Side-chain edits in a nanobody designed against a Bacillota cupin

The target, a cupin from Bacillota: MKITKIDLTRELPQETDFIFSEKPVQGARLGKSGNNLYICSPRRYKLYTDASDTVSFLEGSGHFKWARGEKDFTAGDTFLVQECGEYEINGACTFIVLRD

The starting binder, a nanobody (VHH): QVQLVESGGGLVQAGGSLRLSCAASGFTGSIFAMAWFRRAPGKEREFVAAINVGEDYTFYTDSVKGRFTISRDHAKNTVSLQMNSLRPEDTAVYYCATTLRGERKTYWGQGTRVTVSA

The site spans several strands of the target and their connecting loops, mainly L58 to H63, D72 to G76 and N90 to C93, with P42 and R43 also in reach. The nanobody meets it with all three binding loops, CDR1, CDR2 and CDR3, and with framework residues such as F37 and F47. Numbering runs sequentially along each chain and follows no antibody scheme.

Every structure and effect described here is predicted, and none is measured. Each variant is made from, and compared with, the baseline, meaning the best design so far.

1. N52S, in CDR2, makes the modelled interaction much weaker. The binder's N52 rests against target A92, and with serine the complex has no reliable predicted arrangement. The shorter side chain may give up that contact, though this hardly explains so large an effect. The starting design remains the baseline.

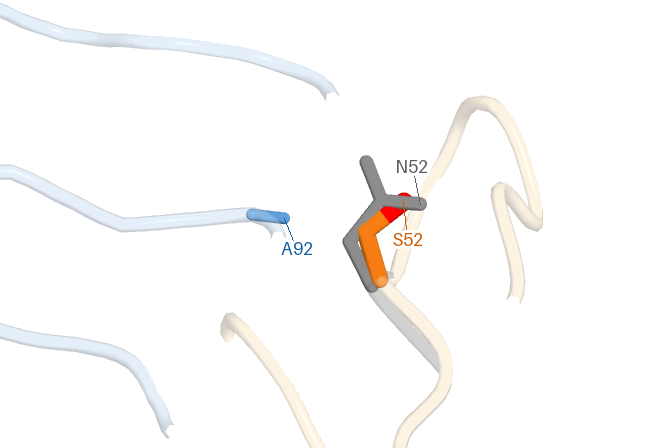
N52S beside target A92, overlaid on the baseline pose, with the old side chain gray, the new one orange and the target's residues blue. Only one of the repeated predictions is pictured each time, with dashes for its possible hydrogen bonds; only those that persist from model to model count as bonds in the text.

2. With Y57V, also in CDR2, the nanobody is more likely to bind, by the model. The tyrosine lies against target loop residues P42 and R43, whereas valine only grazes P42. Less contact does not itself explain a gain, but a compact side chain may let the rest of the interface settle more easily. Y57V joins the baseline.

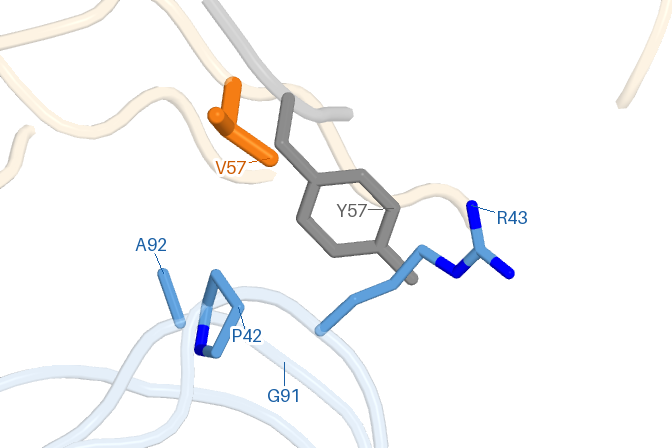
Y57V with target P42, R43, G91 and A92.

3. The CDR3 edits R101H and R104E together weaken the modelled interaction sharply. In the baseline, R101 just reaches target E59. The binder's R104 lies against target L8, L58 and G76, and hydrogen-bonds to S56, T78 and the G76 backbone. The variant cannot be placed with confidence. Removing positive charge and adding an acid near target E59 may be unfavorable, but the two edits cannot be judged separately. Neither is kept.

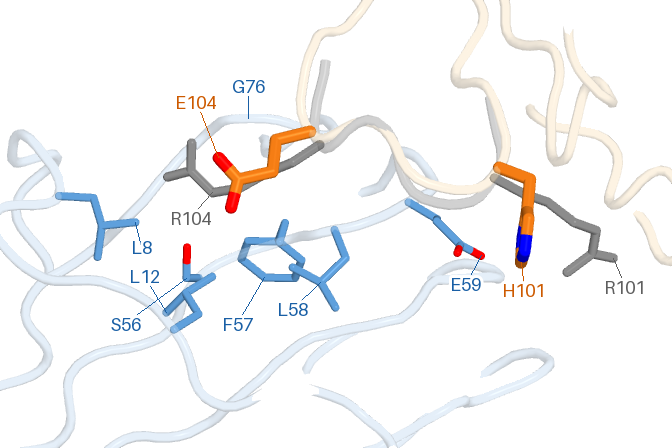
R101H and R104E on the baseline pose, with target L8, S56, L58, E59 and G76.

4. Pairing F59L in CDR2 with R104E leaves the nanobody far less likely to bind, by the model. The binder's F59 ring sits against target H63, N90 and G91, a surface that leucine might cover less well, while glutamate cannot donate hydrogen bonds as R104 does. No dependable pose emerges, and the pair is dropped. R104E is common to this variant and the previous one, which makes it suspect without isolating it.

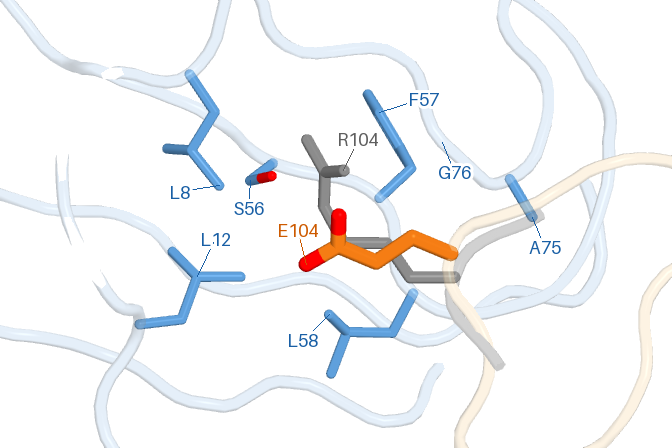
R104E on the baseline pose, near target L8, S56, L58 and G76.

5. K105I, in CDR3, leaves the modelled interaction about the same. Lysine brushes target L58, A75 and G76, and isoleucine brushes only A75 and G76. Elsewhere, the binder's F59 gains contact with target G62. Position 105 seems too lightly engaged for its charge to matter much, and the baseline keeps lysine.

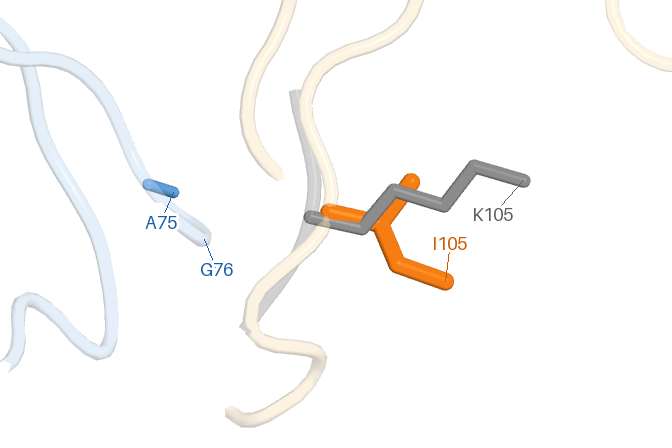
K105I next to target A75 and G76.

6. The modelled interaction gets much weaker with G102N and T106D, both in CDR3. The backbone of G102 hydrogen-bonds to target E59. The binder's T106 sits against target T74 and hydrogen-bonds both to it and to the A75 backbone. The variant has no trustworthy pose. Asparagine may restrict a turn that glycine allows, or aspartate may be a poor substitute for threonine's hydroxyl and methyl groups. The baseline stands.

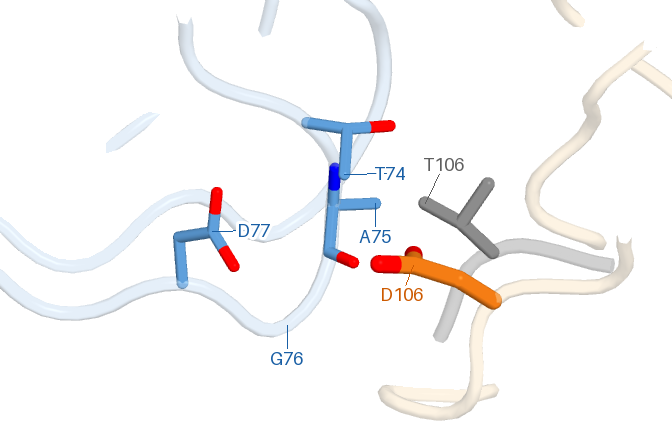
T106D on the baseline pose, with target T74, A75, G76 and D77.

7. G54A, in CDR2, makes the modelled interaction stronger. Neither glycine nor alanine keeps a steady contact with the target, although the binder's F59 gains contact with target G62. That contact also appears with K105I, to no benefit, so it is a doubtful explanation. Alanine allows fewer backbone shapes than glycine and may steady the loop. The baseline now carries Y57V and G54A.

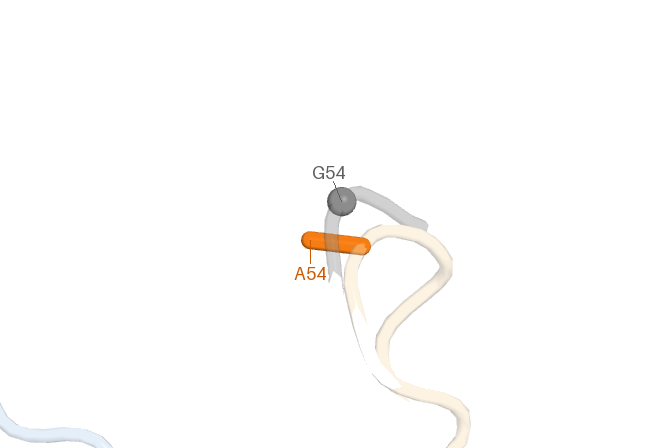
G54A, with no target residue close enough to be drawn.

8. With F32L in CDR1 and T99E in CDR3, binding is far less likely, by the model. The binder's F32 nestles against target E59, G60, A92 and C93, while its T99 touches G60 and A75 and hydrogen-bonds to the G60 backbone. The variant's placement is uncertain. Leucine lacks the broad ring, and glutamate brings a longer, negative side chain near target E59, so either could be responsible. Both are set aside.

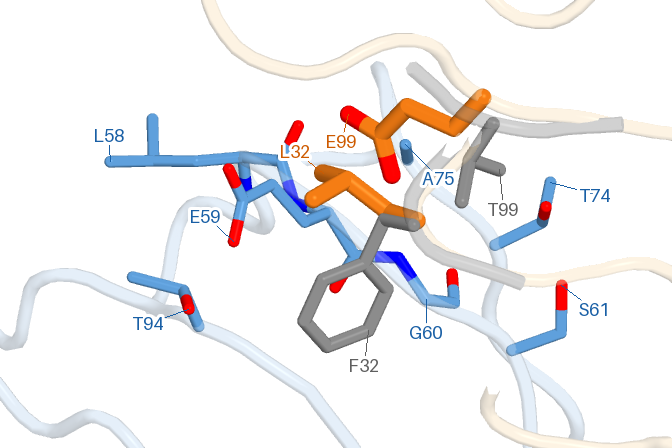
F32L and T99E on the baseline pose, with target E59, G60, S61 and A75.

9. R104Y weakens the modelled interaction. Tyrosine still leans on target L58, but it loses the arginine's contacts with L8 and G76 and its hydrogen bonds to S56, T78 and the G76 backbone. A long, flexible side chain tipped with hydrogen-bond donors appears to suit this partly nonpolar, partly polar patch better than a rigid ring. That reading also fits the variants containing R104E. Arginine stays.

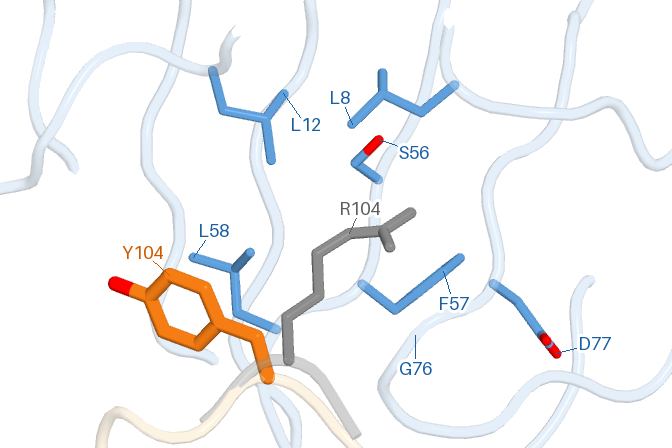
R104Y among target L8, S56, L58 and G76.

10. By the model, F32H makes the nanobody much less likely to bind. Phenylalanine bridges two stretches of the target, E59 to G60 and A92 to C93, and histidine yields no convincing complex. Since histidine is also a flat ring, but smaller and more polar, the position probably needs size or hydrophobicity beyond a ring shape alone. F32 is retained.

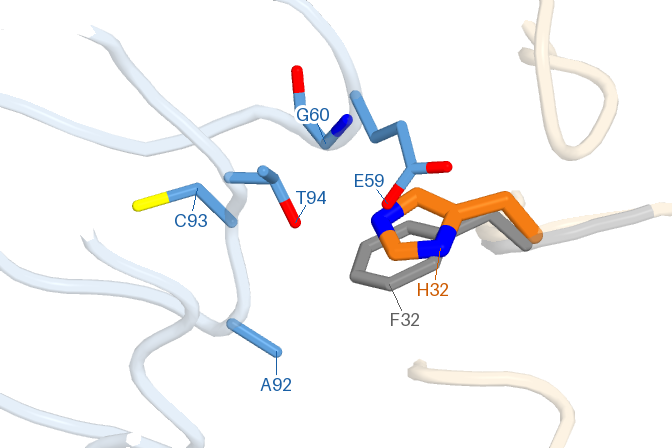
F32H on the baseline pose, with target E59, G60, A92 and C93.

11. N52S, this time with E103Q in CDR3, strengthens the modelled interaction. Serine only skims target A92, where asparagine makes fuller contact. The binder's E103 lightly touches target L58 and E59, and Q103 touches just L58. Removing a negative charge near E59 plausibly relieves repulsion. However, E103Q is not tested alone, and the baseline has changed since N52S fared badly in variant 1, so neither edit can take the credit. Both join Y57V and G54A in the baseline.

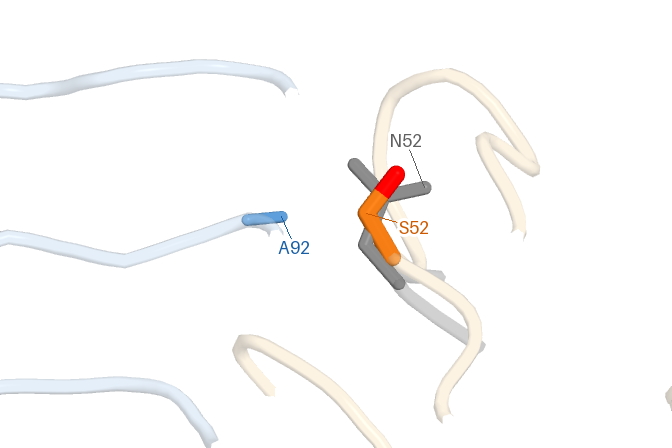
N52S beside target A92.

12. R101N makes the modelled interaction far weaker. The arginine has only a glancing contact with target E59, and the asparagine variant cannot be reliably positioned. So little contact does not account for the loss. Attraction between opposite charges, which needs no close fit, or a role in shaping CDR3 might, and either is consistent with the variant containing R101H. The baseline keeps R101.

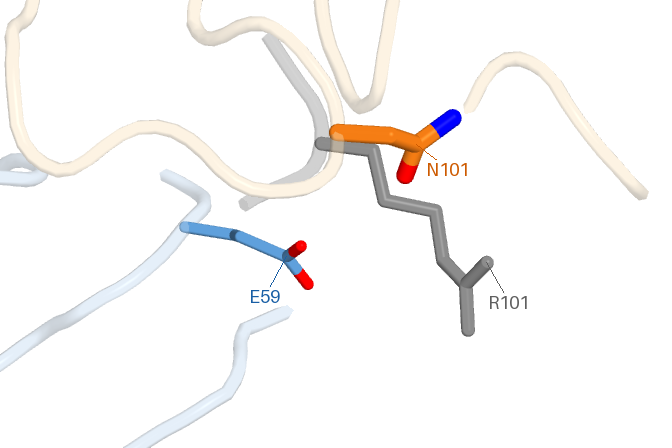
R101N on the baseline pose, near target E59.

13. The F32K variant is much less likely to bind, by the model. Lysine could in principle pair with target E59, but no credible pose results. A flexible, charged chain seems unable to replace the ring's fit against target G60, A92 and C93. The edit is not carried forward.

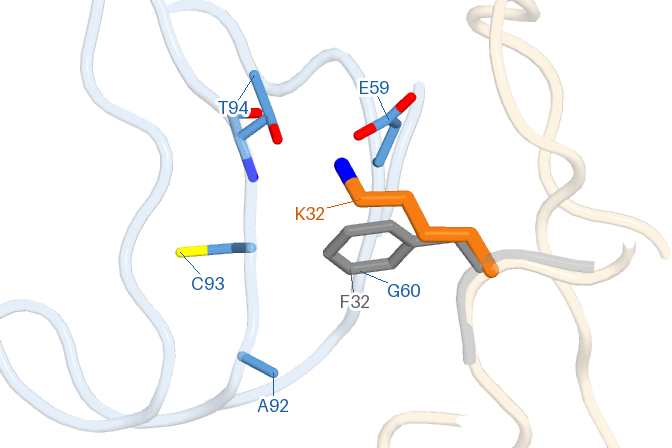
F32K on the baseline pose, with target E59, G60, A92 and C93.

14. A50L in CDR2, combined with K105L, gives a weaker modelled interaction. A50 scarcely reaches target S61, whereas L50 presses against S61 and A92. Leucine at 105 keeps the lysine's light contacts. In the framework, F47 loses both its contact and its backbone hydrogen bond with target D72, which F37 now touches. Extra bulk at 50 may shift the framework on the target, though the pairing leaves that unproven. The baseline is unchanged.

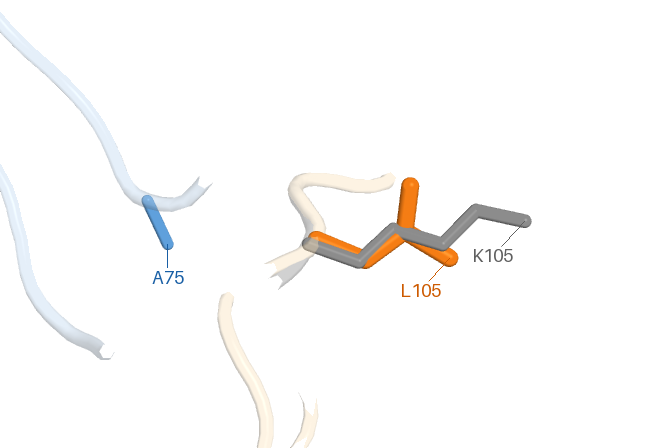
K105L next to target A75.

15. Together, T99N and T106Y greatly weaken the modelled interaction. In the baseline, these threonines hold CDR3 against target G60, T74 and A75 through close contact and hydrogen bonds, and the variant has no dependable pose. Short hydroxyl-bearing side chains probably fit this close approach to the target backbone better than an amide or a large ring, but each edit's share is unknown. Both threonines stay.

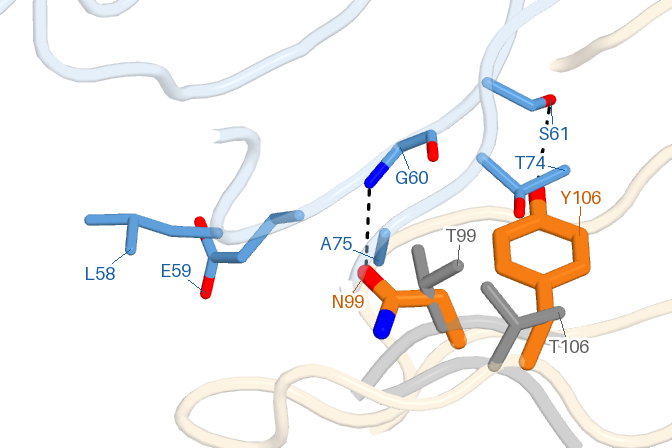
T99N and T106Y with target E59, G60, T74 and A75.

16. F32S leaves the nanobody far less likely to bind, by the model. Serine is probably too small to span the target surface from G60 to C93 that phenylalanine covers, and no well-defined complex is predicted. Alongside the histidine and lysine results, this suggests a need for a large nonpolar side chain. F32 remains.

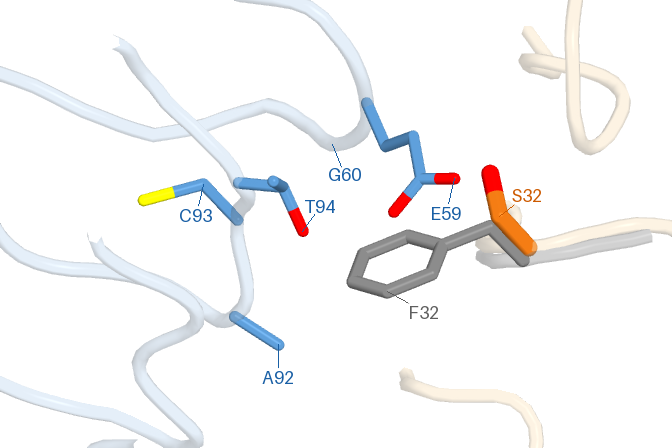
F32S on the baseline pose, with target E59, G60, A92 and C93.

17. The modelled interaction is essentially unchanged by K105R. Arginine preserves both the positive charge and the faint contacts with target L58, A75 and G76. As with isoleucine, the side chain seems to contribute little here, and lysine is kept.

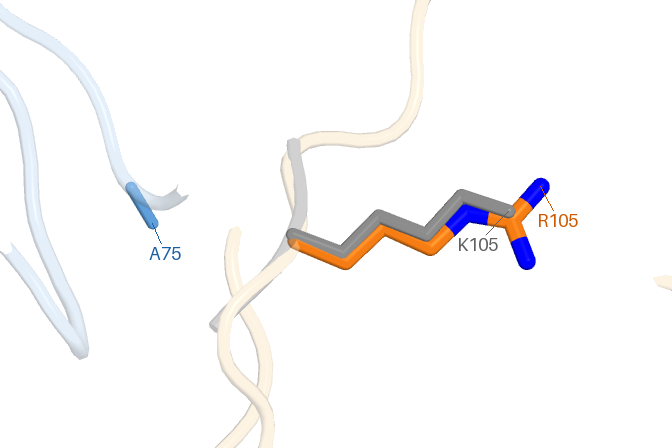
K105R next to target A75.

18. With V57N, the nanobody is about as likely to bind as before, by the model. In this baseline, valine rests against target R43, while asparagine instead hydrogen-bonds to the P42 backbone. The polar contact appears to be a roughly even trade for the nonpolar one, and valine stays.

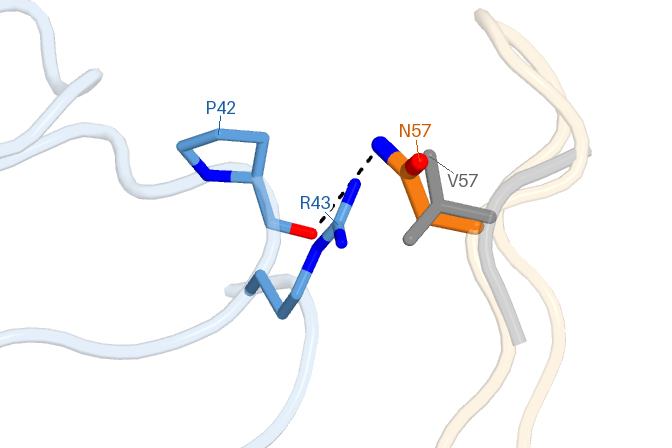
V57N with target P42 and R43.

The best design overall is variant 11, which carries N52S, G54A, Y57V and E103Q. By the model, it is far more likely to bind than the starting nanobody, and its interface is predicted with confidence.

Its sequence: QVQLVESGGGLVQAGGSLRLSCAASGFTGSIFAMAWFRRAPGKEREFVAAISVAEDVTFYTDSVKGRFTISRDHAKNTVSLQMNSLRPEDTAVYYCATTLRGQRKTYWGQGTRVTVSA

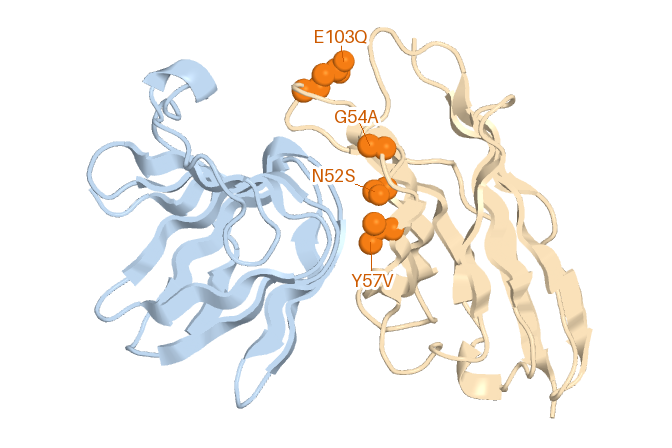
The whole final complex, with the target pale blue, the binder pale orange and the side chains that differ from the start as orange spheres.

Against this target, the predictions favor a large nonpolar ring at binder position 32, lying across target E59, G60, A92 and C93. In CDR3 they favor arginine at both 101 and 104. The binder's R101 matters despite its slight contact with target E59. Its R104 is preferred to tyrosine, although its contacts vary between baselines, and in the final design it rests on target L58 and forms a backbone hydrogen bond with it.

The predicted interface also uses small CDR3 residues, T99, G102 and T106, to hydrogen-bond with target G60, E59, T74 and A75, and the binder's F59 to cover H63, N90 and G91. These are worth preserving, though the evidence comes only from paired edits. The framework rings F37 and F47 lie against target S61, with F47 also reaching G62 and D72, but neither is tested directly.

There is more freedom at binder position 105, and at 57, where valine is favored over tyrosine and asparagine does about as well. Alanine is favored over glycine at 54, and S52 with Q103 is favored as a pair in that background. The predictions argue against polar or charged residues at 32 and against giving up R101 or R104. More tentatively, they disfavor adding acids to CDR3, or bulk at 50, 99 or 106.